Engineer: What is the target?

Analyst: A HicA family toxin from a type II toxin-antitoxin system of Kineosporia, possibly just one domain. The structures and outcomes we discuss are all computed, not measured.

Engineer: The target sequence is: MPEGPSSDAVAKVLRHHGFELVHQRGSHAKFRSSADPVRVVIVPMSRGHLKIGTFRSICRQAGLRPSDF

The starting binder, a nanobody numbered sequentially along its chain, is: EVQLVESGGGLVQPGGSLRLSCAASGRTSSIVSMAWFRQAPGQEREFVAGIYVRIGSTLYADSVRGRFTNSRDNSKNTLYLQMNSLRAEDTAVYYCAAITPSGGYNIRDPSDFGYWGQGTLVTVSS

Folding the sequences together gives this model.
């Protein structure tokens, strides 16, 4: 389908996988892994669902599969 | 459900090594993190080492950093704890624990874990 999960749903799953919100500038939130290796994920925080391309990029940044969400 | 079974405990002299295993079975694809905790007589369970299984990130209690190594064999759904340079104060029952999405977020807090093994005894003595 053409849309991904909501940004809020993504943030919750990131927390389960060891990421925490470390900074938010405007509509973009930066998540960082709490252990080695350190990973950084940028999530556009909006109402509604992420575009599928953006969601796939988040998965790559986090080192997670879409099925983890 | 998830089942966890620890093995590898035993009696060892100070300075020795042991490797603990935690075999996971059941709905193992739901596991988001795993950890080792230990409990000495009269003490509360304390965090030893943890791993976020998907990204492979590990963390350790300060008392074991540099001596213990946490690792996971994804093909066997097994978590290992390599314990080197063992000391008398490492004597405890060691527990494996897991968090799924219905559990908490704090890998250092035993109350956030929904699944526990039965424990394996490690005794470090002359």

Where is the site?

Analyst: It spans the target's helical K12, R15, H16, H17, A62 and D68, strand residues S33 and R39, and loop residues G18, F19, A35, D36, P37, G63 and L64.

Engineer: Each trial mutates the best binder so far, the parent sequence. What do you predict for S57->H with Y105->W?

Analyst: Probably much weaker engagement. In the parent, S57 of CDR2 lies against target A35 and hydrogen-bonds to the D36 backbone, while Y105 of CDR3 rests on target R15 and H16. The variant has no reliable placement, and either larger side chain could be responsible.

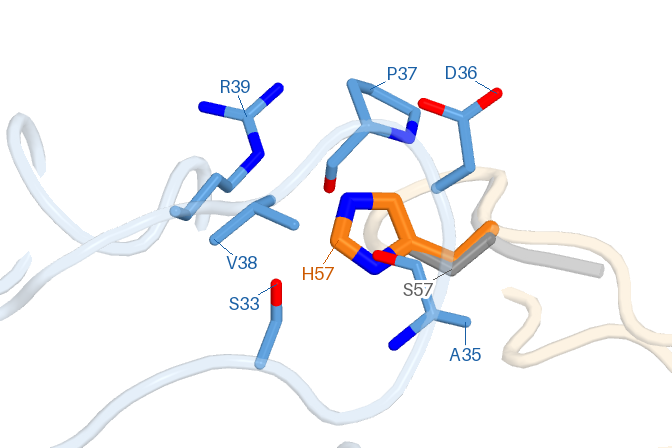
S57->H near target A35, D36 and P37, with the old side chain gray, the new one orange and the target's residues blue. Throughout, dashed lines are the polar contacts of just the one model drawn; the text follows the consensus of the predictions, so the two can differ.

Engineer: Could S57->E, G103->A and G104->E cost the binder some grip?

Analyst: Yes, the predicted grip loosens greatly. The parent's G103 backbone hydrogen-bonds to target H16, and no dependable pose remains. Replacing glycines may restrict CDR3, and E57 might repel target D36, but neither effect is isolated.

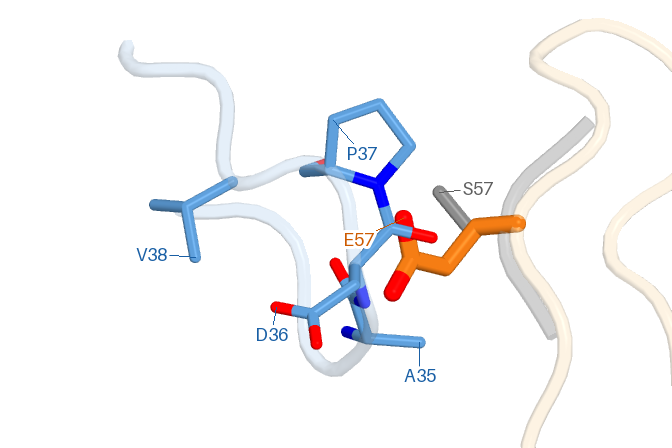
S57->E, laid onto the parent's pose, near target A35 and D36.

Engineer: Does the Y52->L variant bind more tightly than the parent sequence?

Analyst: No, far less tightly, by prediction. Y52 in CDR2 covers target H17 and G18, and with leucine the complex is uncertain. Glycine leaves its backbone exposed, a surface that probably suits a flat ring better than a shorter, branched chain.

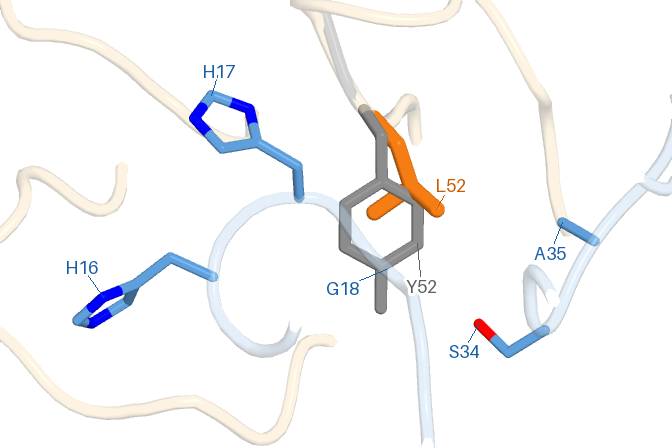
Y52->L, laid onto the parent's pose, near target H17 and G18.

Engineer: Predict the consequence of L59->T.

Analyst: Probably no change in engagement. L59 of CDR2 leans on target A35, whereas threonine only grazes it, so that contact seems to contribute little.

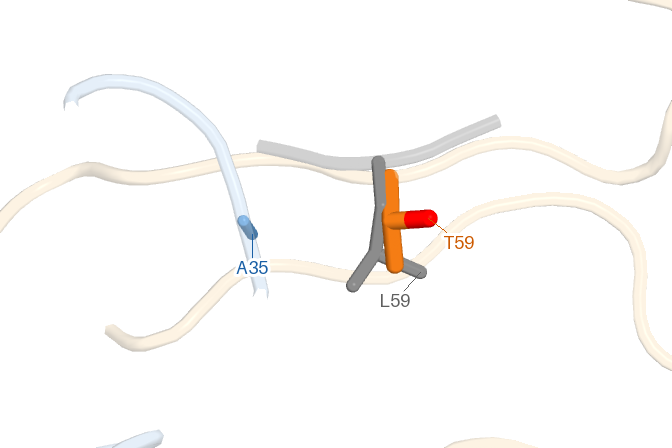
L59->T beside target A35.

Engineer: Could V32->N loosen the grip?

Analyst: Yes, it is predicted to loosen. V32 in CDR1 sits against target H16 and H17, and asparagine hardly reaches either. A nonpolar side chain likely suits those rings better than an amide.

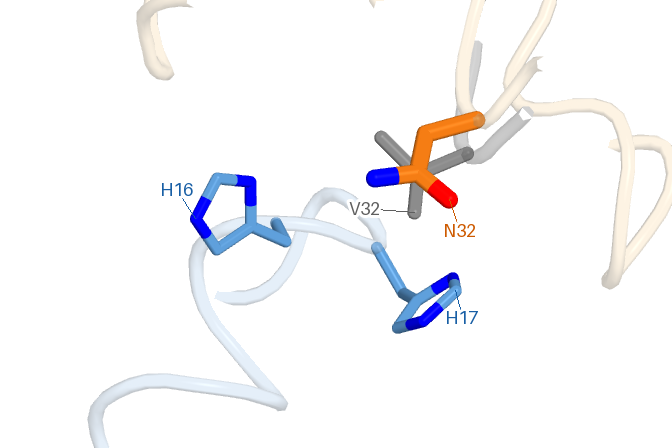
V32->N beside target H16 and H17.

Engineer: Does T58->V bind more tightly?

Analyst: No, about as tightly in the prediction. The backbone hydrogen bond between T58 and target D36 gives way to a faint touch on A35 and D36, so it appears dispensable. The parent stays unchanged.

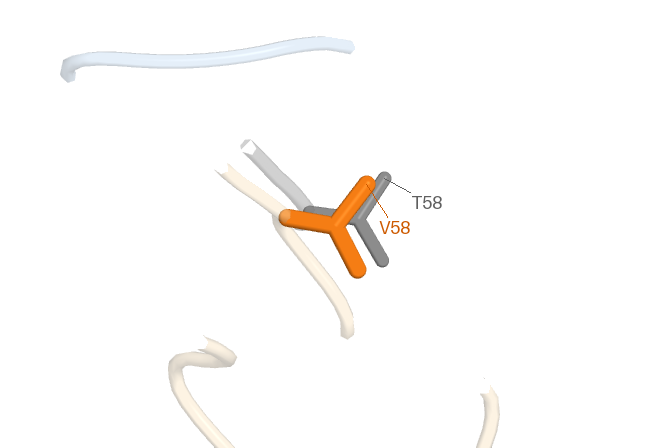
T58->V, with no target residue close enough to be drawn.

Engineer: What should I expect from I55->F, P101->T and Y105->F?

Analyst: Probably weaker engagement. I55 of CDR2 nestles against the target's hydrophobic F19 and L64, and the P101 backbone hydrogen-bonds to target H16. The variant's placement is unreliable, so I cannot tell which mutation disturbs what.

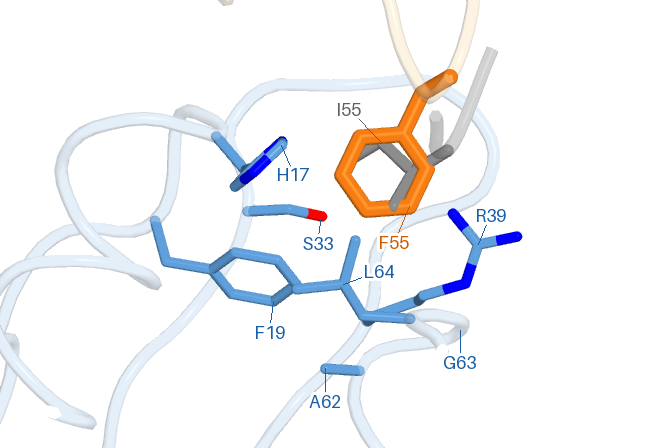
I55->F near target F19, R39 and L64.

Engineer: Could R54->W, S57->L and P101->H cost some grip?

Analyst: Yes, a great deal is predicted to go, and no convincing pose emerges. R54 in CDR2 contacts target H17 and L64 and forms a salt bridge with D68. Tryptophan cannot supply that charge, though the other mutations may share the blame.

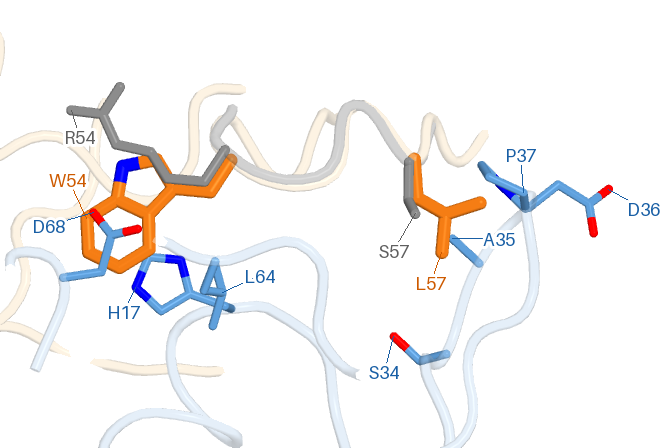
R54->W and S57->L, laid onto the parent's pose, near target H17, A35 and D68.

Engineer: Does I55->L bind more tightly than the parent sequence?

Analyst: Yes, it is predicted to, and it becomes the parent. Leucine keeps target F19 and L64 and adds G63, although binder V32 loses target H17. Branching farther from the backbone may fit this hydrophobic patch better.

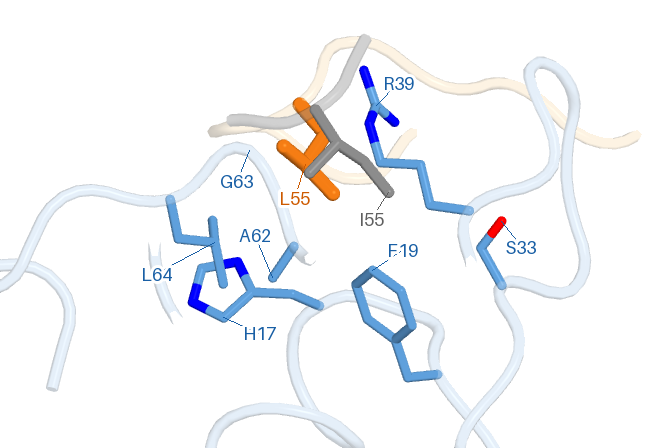
I55->L near target F19, G63 and L64.

Engineer: Predict the effect of S57->R, G104->R and Y105->F.

Analyst: Probably much weaker engagement. In this parent, S57 touches target A35 and the G104 backbone hydrogen-bonds to target H16. The variant cannot be placed reliably. Added positive charge near target R39 or R15 is one possible cause.

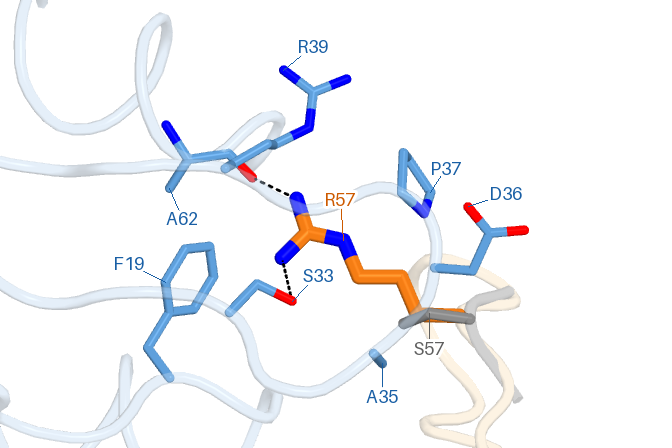
S57->R near target A35, D36 and R39.

Engineer: Could I99->E with S111->E loosen the grip?

Analyst: Yes, the modelled grip loosens. I99 in CDR3 brushes target H16, but neither glutamate makes a lasting target contact. Binder G103 loses its backbone bond to H16, while P101 gains one and T58 bonds to target D36. The harm may be indirect, through loop shape.

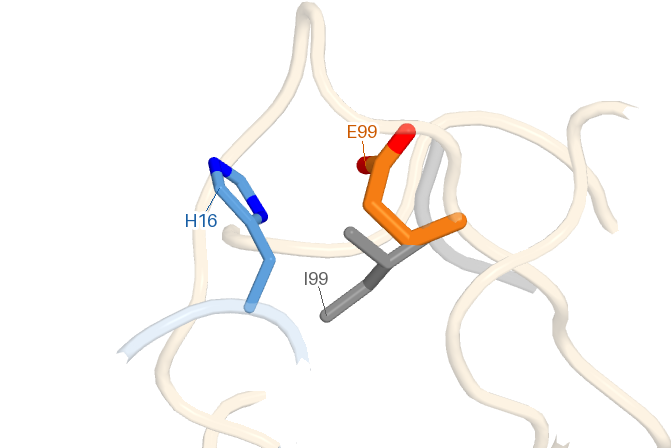
I99->E near target H16.

Engineer: Does I99->D alone bind more tightly?

Analyst: No, less tightly, as computed. Aspartate still skims target H16, and that residue's hydrogen bond again moves from binder G103 to P101. Both acidic replacements suggest that isoleucine helps support CDR3.

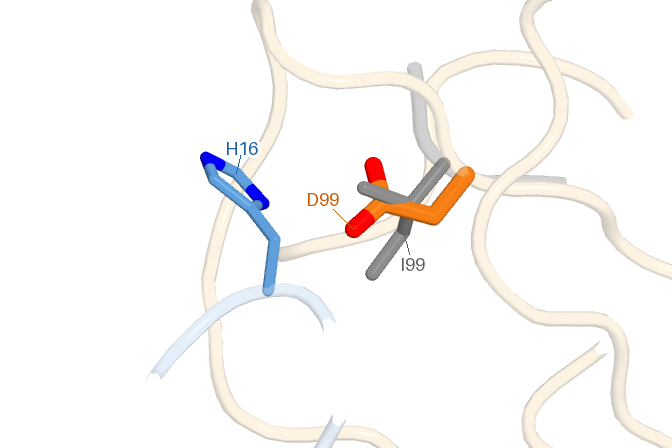
I99->D near target H16.

Engineer: What is your prediction for L59->M with Y105->W?

Analyst: Probably weaker engagement. Position 59 trades target A35 for S34. Tryptophan keeps target R15 but loses H16, as does the binder's G103 backbone bond. Reduced contact with H16 is a plausible cause, though the mutations come together.

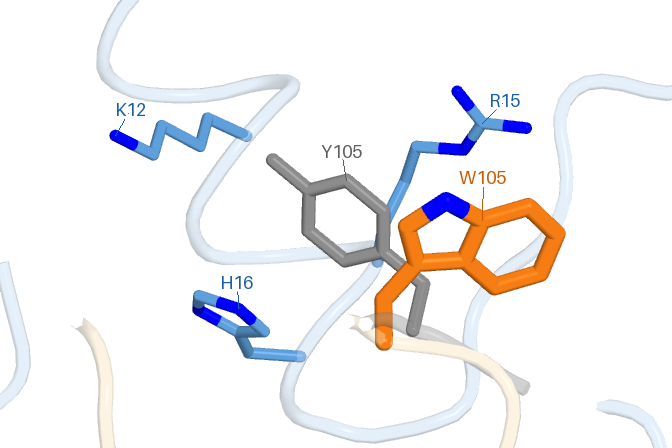
Y105->W near target K12, R15 and H16.

Engineer: Could V32->L with S57->M cost some grip?

Analyst: No, the predicted grip tightens, and both carry forward. Leucine keeps valine's contact with target H16, and methionine extends beyond target A35 to G18 and S33. Its flexible chain may cover more surface, but neither mutation is tested alone.

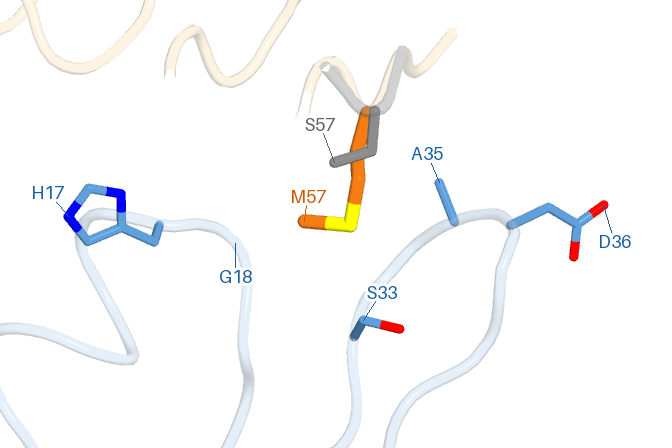
S57->M near target G18, S33 and A35.

Engineer: Does the variant with L32->I, T58->P and L59->V bind more tightly?

Analyst: No, it is predicted to bind less tightly. Isoleucine still meets target H16, while positions 58 and 59 lose faint contacts with target A35 and S34. Those small changes hardly explain the result, though proline could distort the CDR2 backbone.

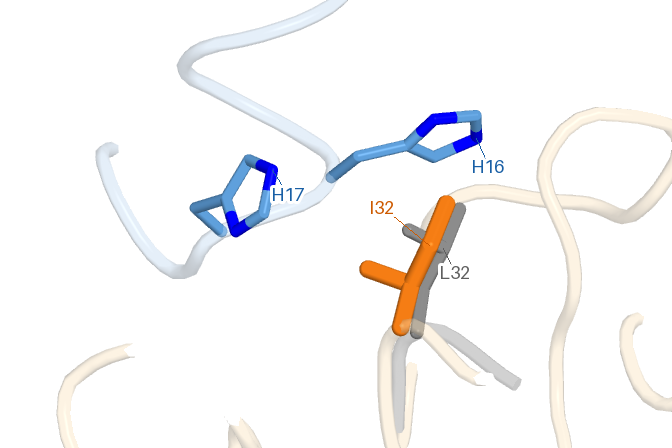
L32->I beside target H16 and H17.

Engineer: Predict the consequence of L55->R, M57->A and R108->K.

Analyst: Probably stronger engagement, and all three enter the parent. Like leucine, R55 lies against target F19 and L64. It gives up G63 but hydrogen-bonds to target S33 and the H17 backbone, despite the like charge of R39 nearby. A57 retains only target A35, perhaps making room, and position 108 makes no lasting contact either way.

Elsewhere, binder Y52 trades target H16 for A35, T58 regains its bond to target D36, R54 loses target L64, and G104 loses its bond to H16. No single mutation can take the credit.

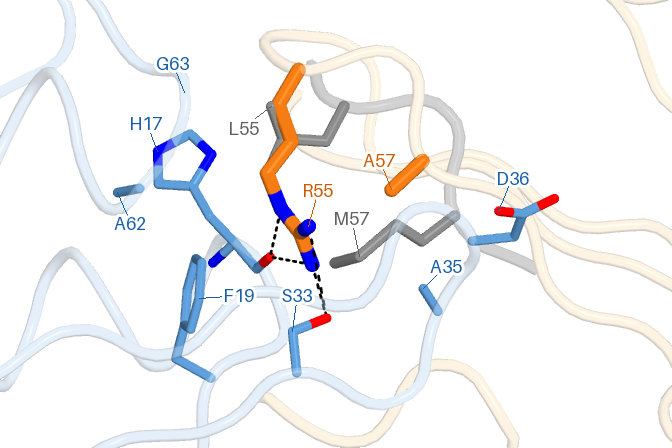
L55->R and M57->A near target H17, F19, S33 and A35.

Engineer: Could R55->Y, T100->D and G104->I loosen the grip?

Analyst: Yes, the expected loss is large, with no trustworthy pose. Binder T100 and G104 only skim target H16 in the parent. Losing arginine's hydrogen bonds or disturbing CDR3 could each contribute.

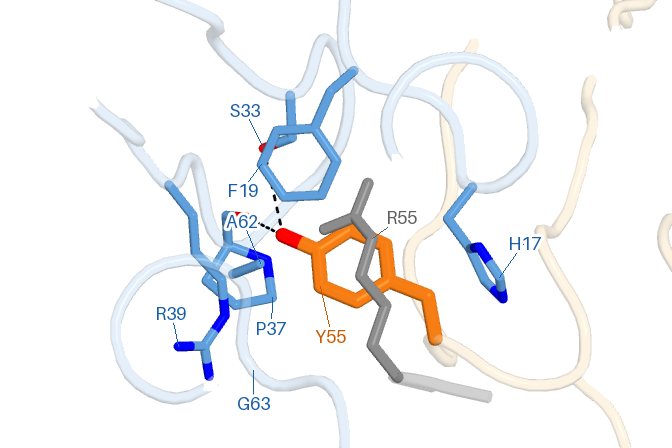
R55->Y near target H17, F19 and S33.

Engineer: Does R55->W alone bind more tightly?

Analyst: No, far less tightly in the prediction. Tryptophan keeps the bond to the target's H17 backbone and touches F19, S33, P37, R39 and L64, but loses the hydrogen bond to S33. Since leucine manages without that bond, the rigid ring may simply fit poorly. Broader contact does not guarantee a better design.

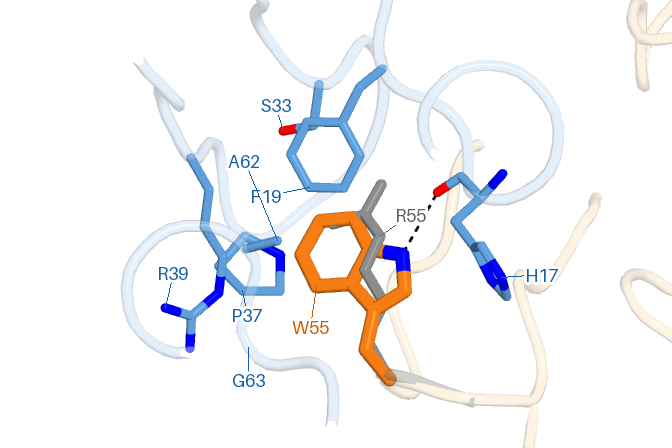
R55->W near target F19, S33, P37 and R39.

Engineer: Which design is best overall?

Analyst: The one carrying V32->L, I55->R, S57->A and R108->K. Its modelled interface is confident, and it is predicted to bind far better than the start. Its sequence is: EVQLVESGGGLVQPGGSLRLSCAASGRTSSILSMAWFRQAPGQEREFVAGIYVRRGATLYADSVRGRFTNSRDNSKNTLYLQMNSLRAEDTAVYYCAAITPSGGYNIKDPSDFGYWGQGTLVTVSS

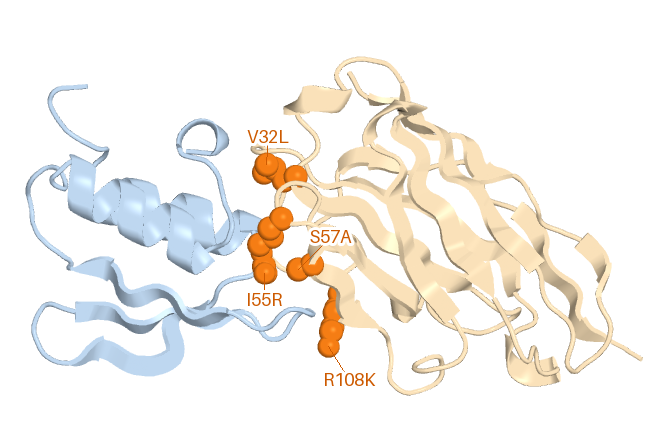
The whole final complex, target pale blue and binder pale orange, with side chains that differ from the start as orange spheres.

Engineer: What does this target want from a binder?

Analyst: The predictions favor an interface centered on CDR2, with aromatic Y52 over target H17 and G18 and positive R54 paired with target D68. Position 55 wants a flexible aliphatic stretch against target F19 and L64, either leucine or, in the best design, arginine, whose tip also forms hydrogen bonds. Alanine or methionine at 57 appears in improved designs, beside target A35. Around target H16, the predictions favor a nonpolar residue at 32 and keeping Y105, which also meets target R15. Binder positions 58 and 59 tolerate T58->V and L59->T individually.

They disfavor leucine at 52, asparagine at 32, acids at 99 and tryptophan at 55. Other rings at 55, charges at 57, proline at 58 and replacing the glycines at 103 and 104 also look risky, though that evidence comes only from combined mutations.